# Substitutions in a nanobody against a phage zinc finger domain protein

The target was a DNA-binding phage zinc finger domain-containing protein from Alphaproteobacteria, and the binder was a nanobody. All structures and binding outcomes here are computed predictions, not measurements.

Target sequence: MPDFTAHRHPALAVSCPICGEDCGHWCRTRNGRTAGDLHDARQAEADRQFIEQHGYGAAMVHAASGWLVDPRGCARD

Starting nanobody: QVQLVESGGALVQPGGSLRLSCAASGFTVRNYFLRWYRQAPGKEREWVAGMNPSGTETSYEDSVKGRFTISRDDARNTVYLQMNSLKPEDTAVYYCNVLSLMNYWGQGTQVTVSS

Here is the predicted structure of the unmutated complex.
Amino acid sequence: MPDFTAHRHPALAVSCPICGEDCGHWCRTRNGRTAGDLHDARQAEADRQFIEQHGYGAAMVHAASGWLVDPRGCARD
Amino acid sequence: QVQLVESGGALVQPGGSLRLSCAASGFTVRNYFLRWYRQAPGKEREWVAGMNPSGTETSYEDSVKGRFTISRDDARNTVYLQMNSLKPEDTAVYYCNVLSLMNYWGQGTQVTVSS
Repeated sequence: MPDFTAHRHPALAVSCPICGEDCGHWCRTRNGRTAGDLHDARQAEADRQFIEQHGYGAAMVHAASGWLVDPRGCARD
Repeated sequence: QVQLVESGGALVQPGGSLRLSCAASGFTVRNYFLRWYRQAPGKEREWVAGMNPSGTETSYEDSVKGRFTISRDDARNTVYLQMNSLKPEDTAVYYCNVLSLMNYWGQGTQVTVSS
């Protein structure tokens, strides 16, 4: 089960379907250089697995201590 | 820039119906999980309905199942919430949400169900 709170960016909890970089490692371009942004498809895969694991009502909260999961999505912005 | 604008909130009598709209710009709604939340006065915000990107799966909070329907119109880039058999406890500000891990929210639209 991915841990969406374990990384600097929550989408790093999943592998990238475009560049193949594993959990915890930033996306790379075709030339093997570090990508400027995580690939859109990785974000989509992270969203899908997040909903599967936590349910439709859950949200990520960016707190001073890092990322947290709010299981009911009730926190104010 | 991402923007969500809800509309369609109104005062309705119990048993009535209402359809909320959420016009999206800056992204394509088909690519994301889409959700509706609501917040009644003095209460925490709560999730109401959600839809996956392909539109093949929808999910609802227990108190609204069978009464509310989430849908979307990809050509208009708009998300809807059809609300039937409305009850006073449905009174709330309703928010449209797009799940990206950064979360995008609209400003909300007020629904009041009262005699």

Numbering is sequential along each chain and follows no antibody scheme.

In the starting design, the nanobody's Phe33, Trp47, Glu57 and Ser59 surrounded target Tyr56, while its Arg35 and Tyr37 hydrogen-bonded to the target backbone from Tyr56 to Ala58. Framework residues Gln39, Glu44 and Arg45 met the target stretch from Gly73 to Arg76. In CDR3, Leu99 lay against target Asp47 and Ile51, and Leu101 against target Pro10 and Ala11.

## Phe33Trp and Asn103Ile

This variant scored far below the starting design. Phe33 had rested on target Asp47, Arg48, Ile51 and Tyr56, while Asn103 had grazed target Ala59 and Met60. The variant could not be placed reliably. Tryptophan may have been too bulky, but neither substitution was tested alone.

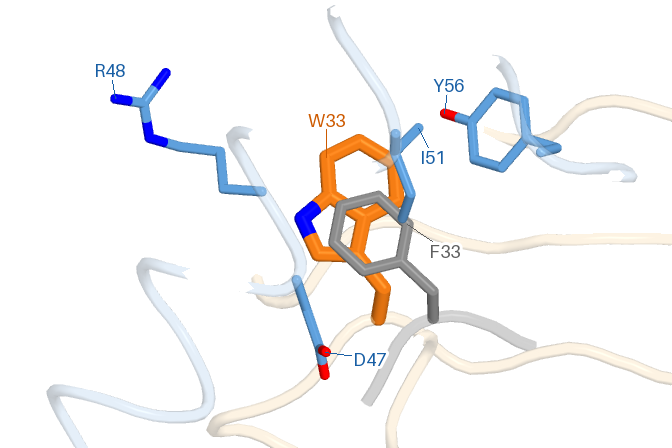
Phe33Trp is shown beside target Asp47, Arg48, Ile51 and Tyr56, with the old side chain gray, the new one orange and target residues blue. Throughout, dashed lines are the polar contacts of just the one model drawn; the text goes by what most predictions agree on, which may be fewer bonds.

## Ser100Glu

Predicted affinity decreased sharply with Ser100Glu. The serine had lightly touched target Asp47, and no dependable binding geometry emerged with glutamate. In this version of the loop, a longer acidic side chain may have had no way to avoid that aspartate.

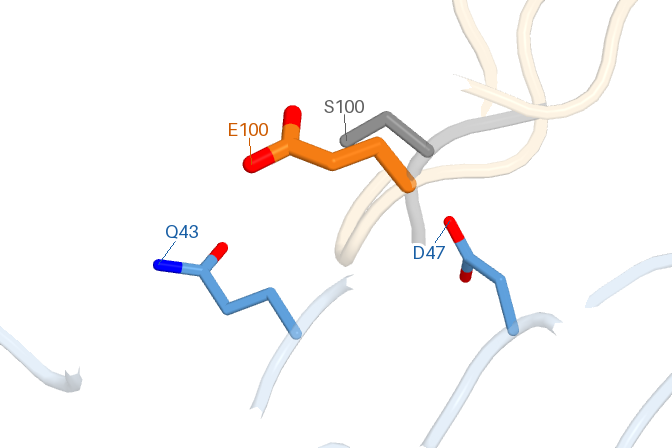
Ser100Glu is shown near target Gln43 and Asp47.

## Phe33Tyr, Ser59Arg, Leu101Val and Met102Ser

Together these substitutions strengthened the modelled interaction, and all four were carried forward. Tyr33 kept the phenylalanine's contacts, Arg59 stayed against target Tyr56, and Ser102, like the methionine, only brushed target Trp67. The shorter, branched Val101 retained target Pro10 and Ala11 and added Gln43. That suggests a better fit, although the gain cannot be assigned to one substitution.

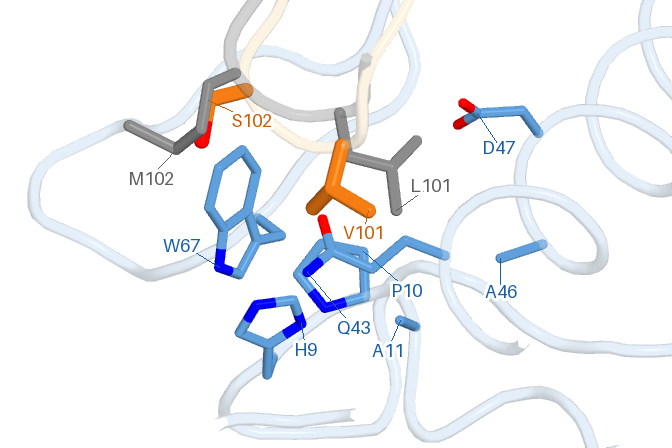
Leu101Val and Met102Ser are shown with target Pro10, Ala11, Gln43 and Trp67.

## Tyr32Ala, Tyr33Phe, Glu57Gly and Arg59Ser

This set scored far below the best design so far. Positions 33 and 59 kept their partners, and Ala32 lost a faint contact with target Asp47. Gly57 gave up the glutamate's hydrogen bond and close packing with target Tyr56, a plausible but unisolated cause. New contacts from nanobody Arg35 and Arg45 did not compensate.

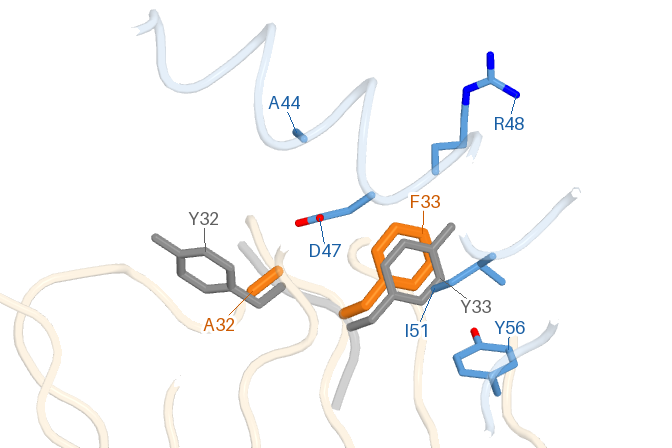
Tyr33Phe and Tyr32Ala are shown with target Ala44, Asp47, Arg48, Ile51 and Tyr56.

## Arg35Tyr, Gly50Leu, Ser100Ile and Val101Gly

These substitutions were expected to hurt binding badly, and they gave no trustworthy complex. They removed the arginine that bonded to the backbone of target Tyr56 and Ala58, and the valine covering target Pro10 and Ala11. They also added bulk near target Tyr56 and Asp47. Any of these changes could have contributed.

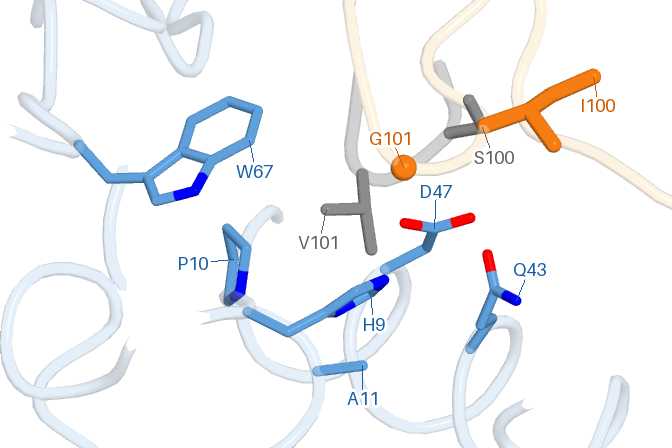
Val101Gly and Ser100Ile are overlaid on the earlier design's pose near target Pro10, Ala11, Gln43 and Asp47.

## Leu99Asn

Predicted affinity increased with Leu99Asn, which was kept. Leucine had lain against target Asp47, Phe50 and Ile51, whereas asparagine hydrogen-bonded to target Gln43. Nanobody Tyr32 settled onto target Gln43, Ala44 and Asp47, although nanobody Asn103 lost a bond to the backbone of target Met60. An amide probably suited this polar part of the helix and let the loops rearrange.

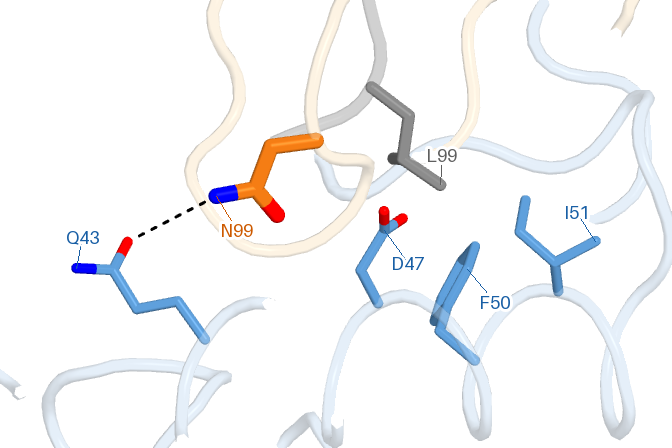
Leu99Asn is shown with target Gln43, Asp47, Phe50 and Ile51.

## Asn103His

Asn103His left predicted affinity about the same and was not adopted. Both side chains leaned on target Trp67, and the imidazole ring found no new partner.

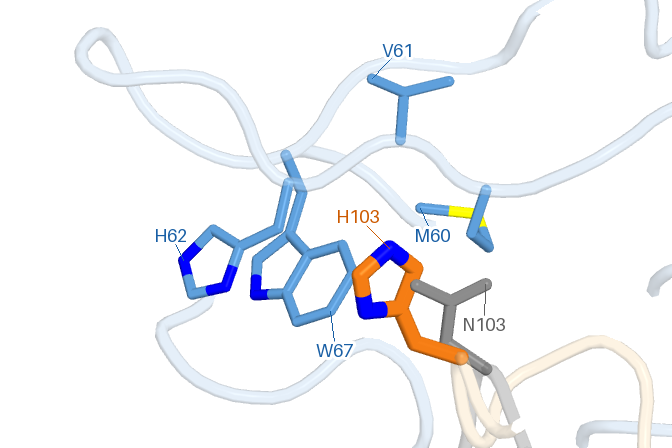
Asn103His is shown near target Met60, Val61, His62 and Trp67.

## Tyr32Phe

This variant scored roughly level with the best design so far, so Tyr32 stayed. Phenylalanine covered the same target residues, Gln43, Ala44 and Asp47, suggesting that the hydroxyl contributed little.

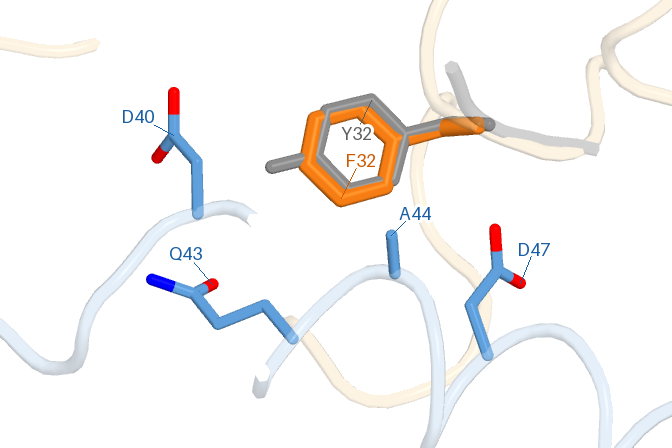
Tyr32Phe is shown with target Asp40, Gln43, Ala44 and Asp47.

## Tyr32Phe and Ser100Glu

The modelled interaction got weaker with this pair. By now Ser100 hydrogen-bonded to target Asp47 through both backbone and side chain. Glutamate lost the side-chain bond and the contact with target Ile51, reaching target Ala59 and Met60 instead and bonding to the latter's backbone. Since Tyr32Phe alone had been neutral, this trade was the likelier cause.

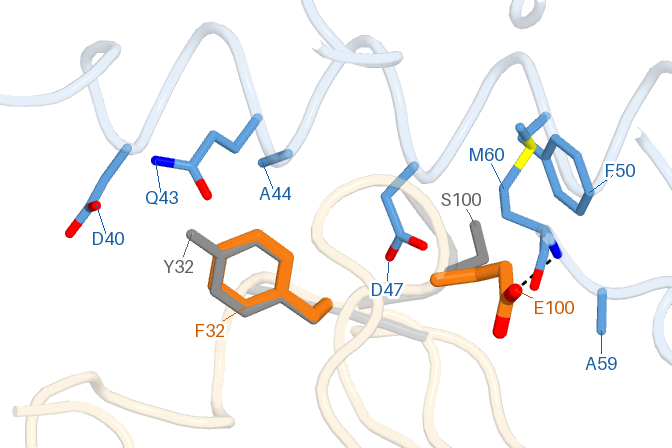
Ser100Glu and Tyr32Phe are shown with target Gln43, Asp47, Phe50, Ala59 and Met60.

## Ser100Glu and Asn103His

This pairing was expected to enhance affinity, and both substitutions were carried forward. Glu100 left target Asp47, lay along target Phe50, Ala59 and Met60, and again bonded to the Met60 backbone. His103 now reached beyond target Trp67 to touch Met60 and hydrogen-bond to Asp77. Framework Tyr95 gained a bond to target Arg76, though nanobody Arg45 drew close to that like charge.

Neither substitution had helped in earlier variants, so they appear to have cooperated.

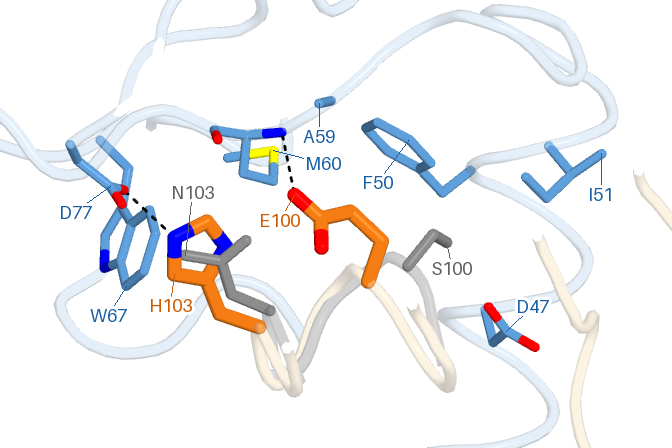
Ser100Glu and Asn103His are shown with target Phe50, Ala59, Met60, Trp67 and Asp77.

## Asn31Leu, Tyr33Arg, Gly50Thr and Arg59Tyr

Predicted affinity fell steeply, and the variant's placement was uncertain. Arginine at position 33 replaced a well-seated ring with a positive charge near target Arg48, which may have been unfavorable. The substitutions at 50 and 59, beside target Tyr56, or at 31, near target Ala44, could also have mattered.

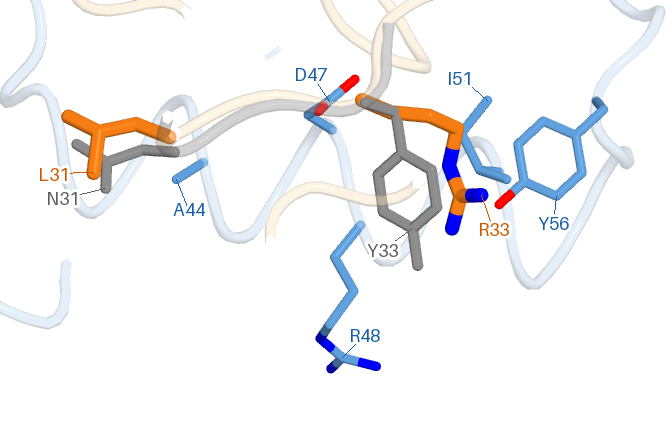
Tyr33Arg and Asn31Leu are overlaid on the earlier design's pose near target Ala44, Asp47, Arg48, Ile51 and Tyr56.

## Arg59Ser, Asn99Leu, Glu100Ser and His103Asn

Restoring these starting residues made the modelled interaction much weaker. Position 59 still met target Tyr56, but positions 99 and 103 lost their bonds to target Gln43 and Asp77. Ser100 did not cover target Phe50, Ala59 and Met60, and nanobody Tyr32 lost its packing along the helix. These losses point toward the CDR3 substitutions as a group.

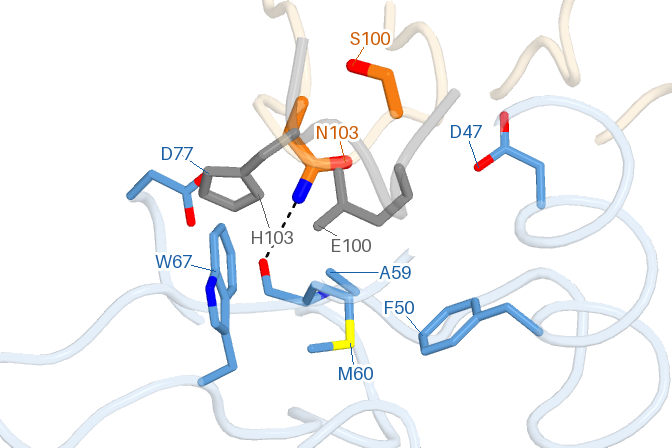
Glu100Ser and His103Asn are shown with target Asp47, Phe50, Met60, Trp67 and Asp77.

## Glu57Val

On its own, Glu57Val was expected to reduce affinity greatly. Glutamate had both lain against target Tyr56 and hydrogen-bonded to it. Valine's side chain cannot make that bond, which may explain why no reliable complex emerged.

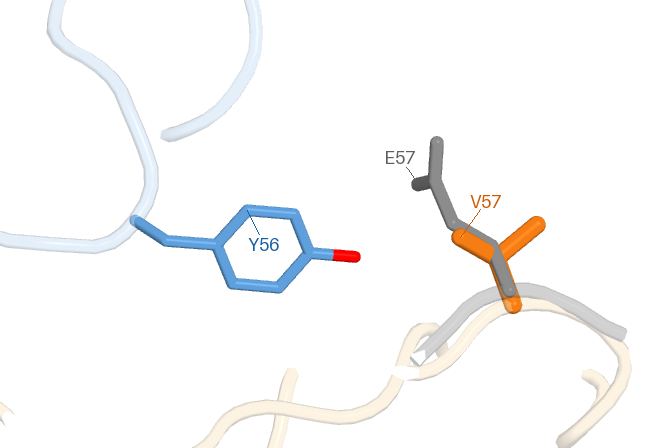
Glu57Val is overlaid on the earlier design's pose beside target Tyr56.

## Tyr32Asp and His103Tyr

The variant scored far below the best design so far. Asp32 only grazed target Ala44, replacing a ring with a negative charge near target Asp47. Tyr103 kept target Met60 and Trp67 and added His62, but lost the bond to Asp77. Nanobody Arg35 formed a salt bridge with target Asp47, while both it and Tyr37 lost bonds to the target backbone. The disruption thus seemed to spread beyond the substituted sites.

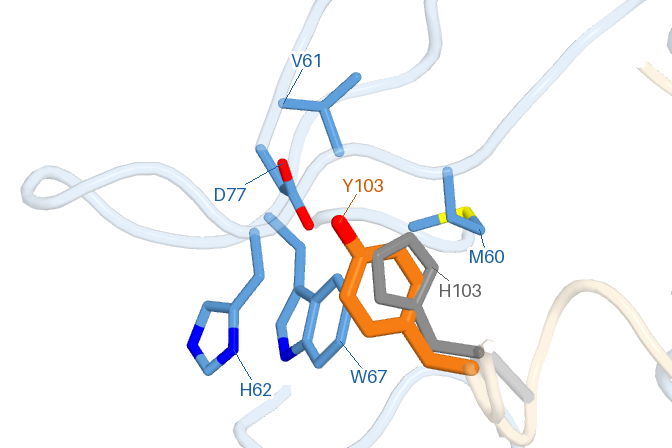
His103Tyr is shown with target Met60, His62, Trp67 and Asp77.

## Glu100Val, Val101Tyr, Ser102Tyr and Tyr104Ser

A large drop in predicted affinity followed these substitutions. Val100 made backbone bonds to target Asp47 and Met60. Tyr101 bonded to target Gln43 but gave up Phe4, Ala46, Asp47 and Phe50. Position 102 lost its bond to target Gln43, position 104 remained peripheral, and framework Arg45 and Tyr95 lost contacts with target Arg76. The new bonds apparently could not offset a poorer fit.

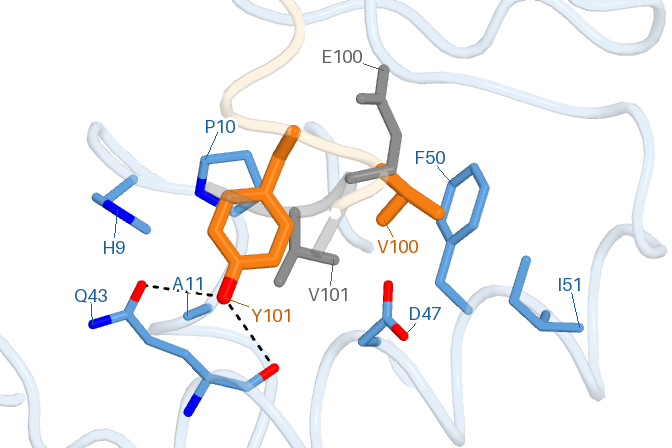
Val101Tyr and Glu100Val are shown with target Pro10, Ala11, Gln43, Asp47 and Phe50.

## Tyr33Ile, Asn99Arg, Glu100Thr and Val101Lys

This combination was expected to hurt severely, and the nanobody found no convincing position. Val101 had nestled among target Phe4, Pro10, Ala11, Ala46, Asp47 and Phe50, a mostly nonpolar site that may disfavor lysine. The ring at 33 and the hydrogen-bonding residues at 99 and 100 were also replaced, leaving the cause unresolved.

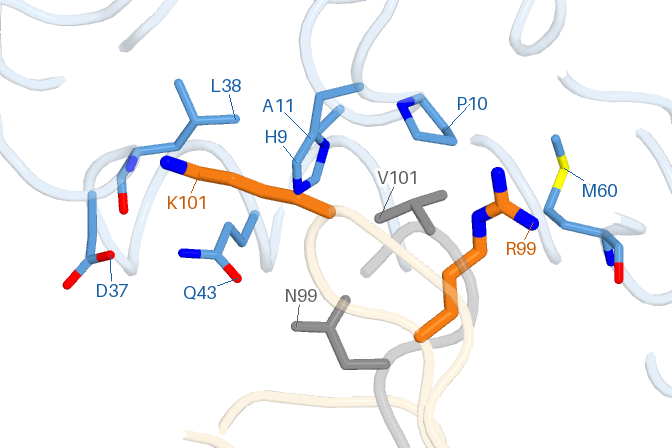
Val101Lys and Asn99Arg are overlaid on the earlier design's pose near target Pro10, Ala11, Gln43 and Met60.

## Glu57Pro

The modelled interaction became far weaker with Glu57Pro, and its geometry was unreliable. Like glycine and valine, proline lacks a side chain able to hydrogen-bond to target Tyr56. It may also have strained the CDR2 backbone.

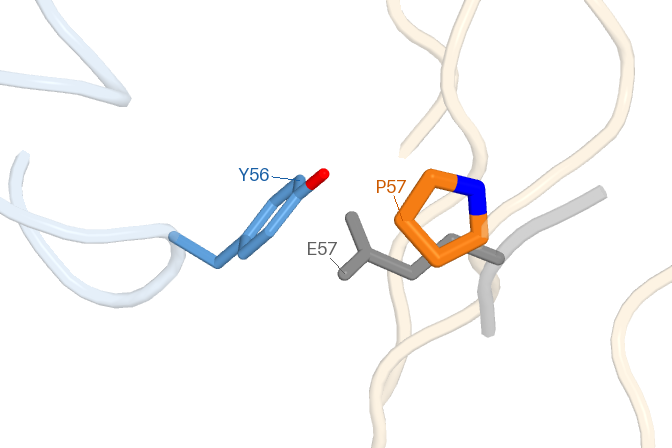
Glu57Pro is shown beside target Tyr56.

## The resulting design and what the target wants

The best design overall came from pairing Ser100Glu with Asn103His. It also carried Phe33Tyr, Ser59Arg, Leu99Asn, Leu101Val and Met102Ser, and its predicted affinity was far above the starting design's, with a confidently modelled interface.

Final nanobody: QVQLVESGGALVQPGGSLRLSCAASGFTVRNYYLRWYRQAPGKEREWVAGMNPSGTETRYEDSVKGRFTISRDDARNTVYLQMNSLKPEDTAVYYCNVNEVSHYWGQGTQVTVSS

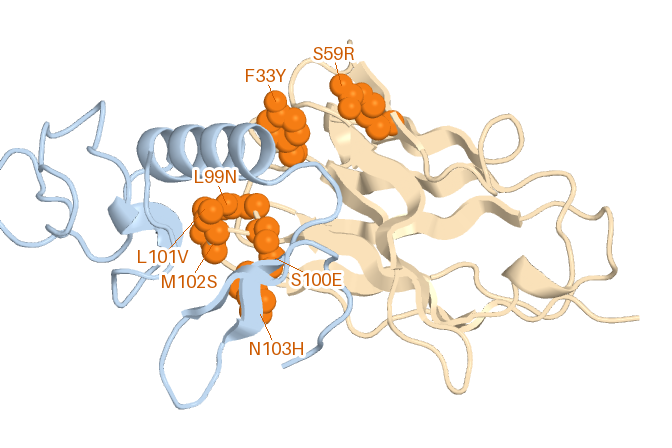
The final complex is shown with the target pale blue, the nanobody pale orange and side chains that differ from the start as orange spheres.

The predictions favor a binder that surrounds target Tyr56, with tyrosine or phenylalanine at 33 and a hydrogen-bonding glutamate at 57. They favor keeping nanobody Arg35 and Tyr37 bonded to the neighboring target backbone, and the framework against target Arg72 to Arg76. Along the target helix bearing Gln43, they favor an aromatic ring at binder position 32 and small polar side chains at 99 and 102. A compact nonpolar residue suited position 101, and Glu100 helped only alongside His103, the pair spanning target Phe50, Met60, Trp67 and Asp77.

The clearest predicted liability was replacing nanobody Glu57. Charges at 32, 33 or 101, bulkier residues at 33, 50 or 101, and loss of Arg35 also look unfavorable, although each was tested only alongside other substitutions.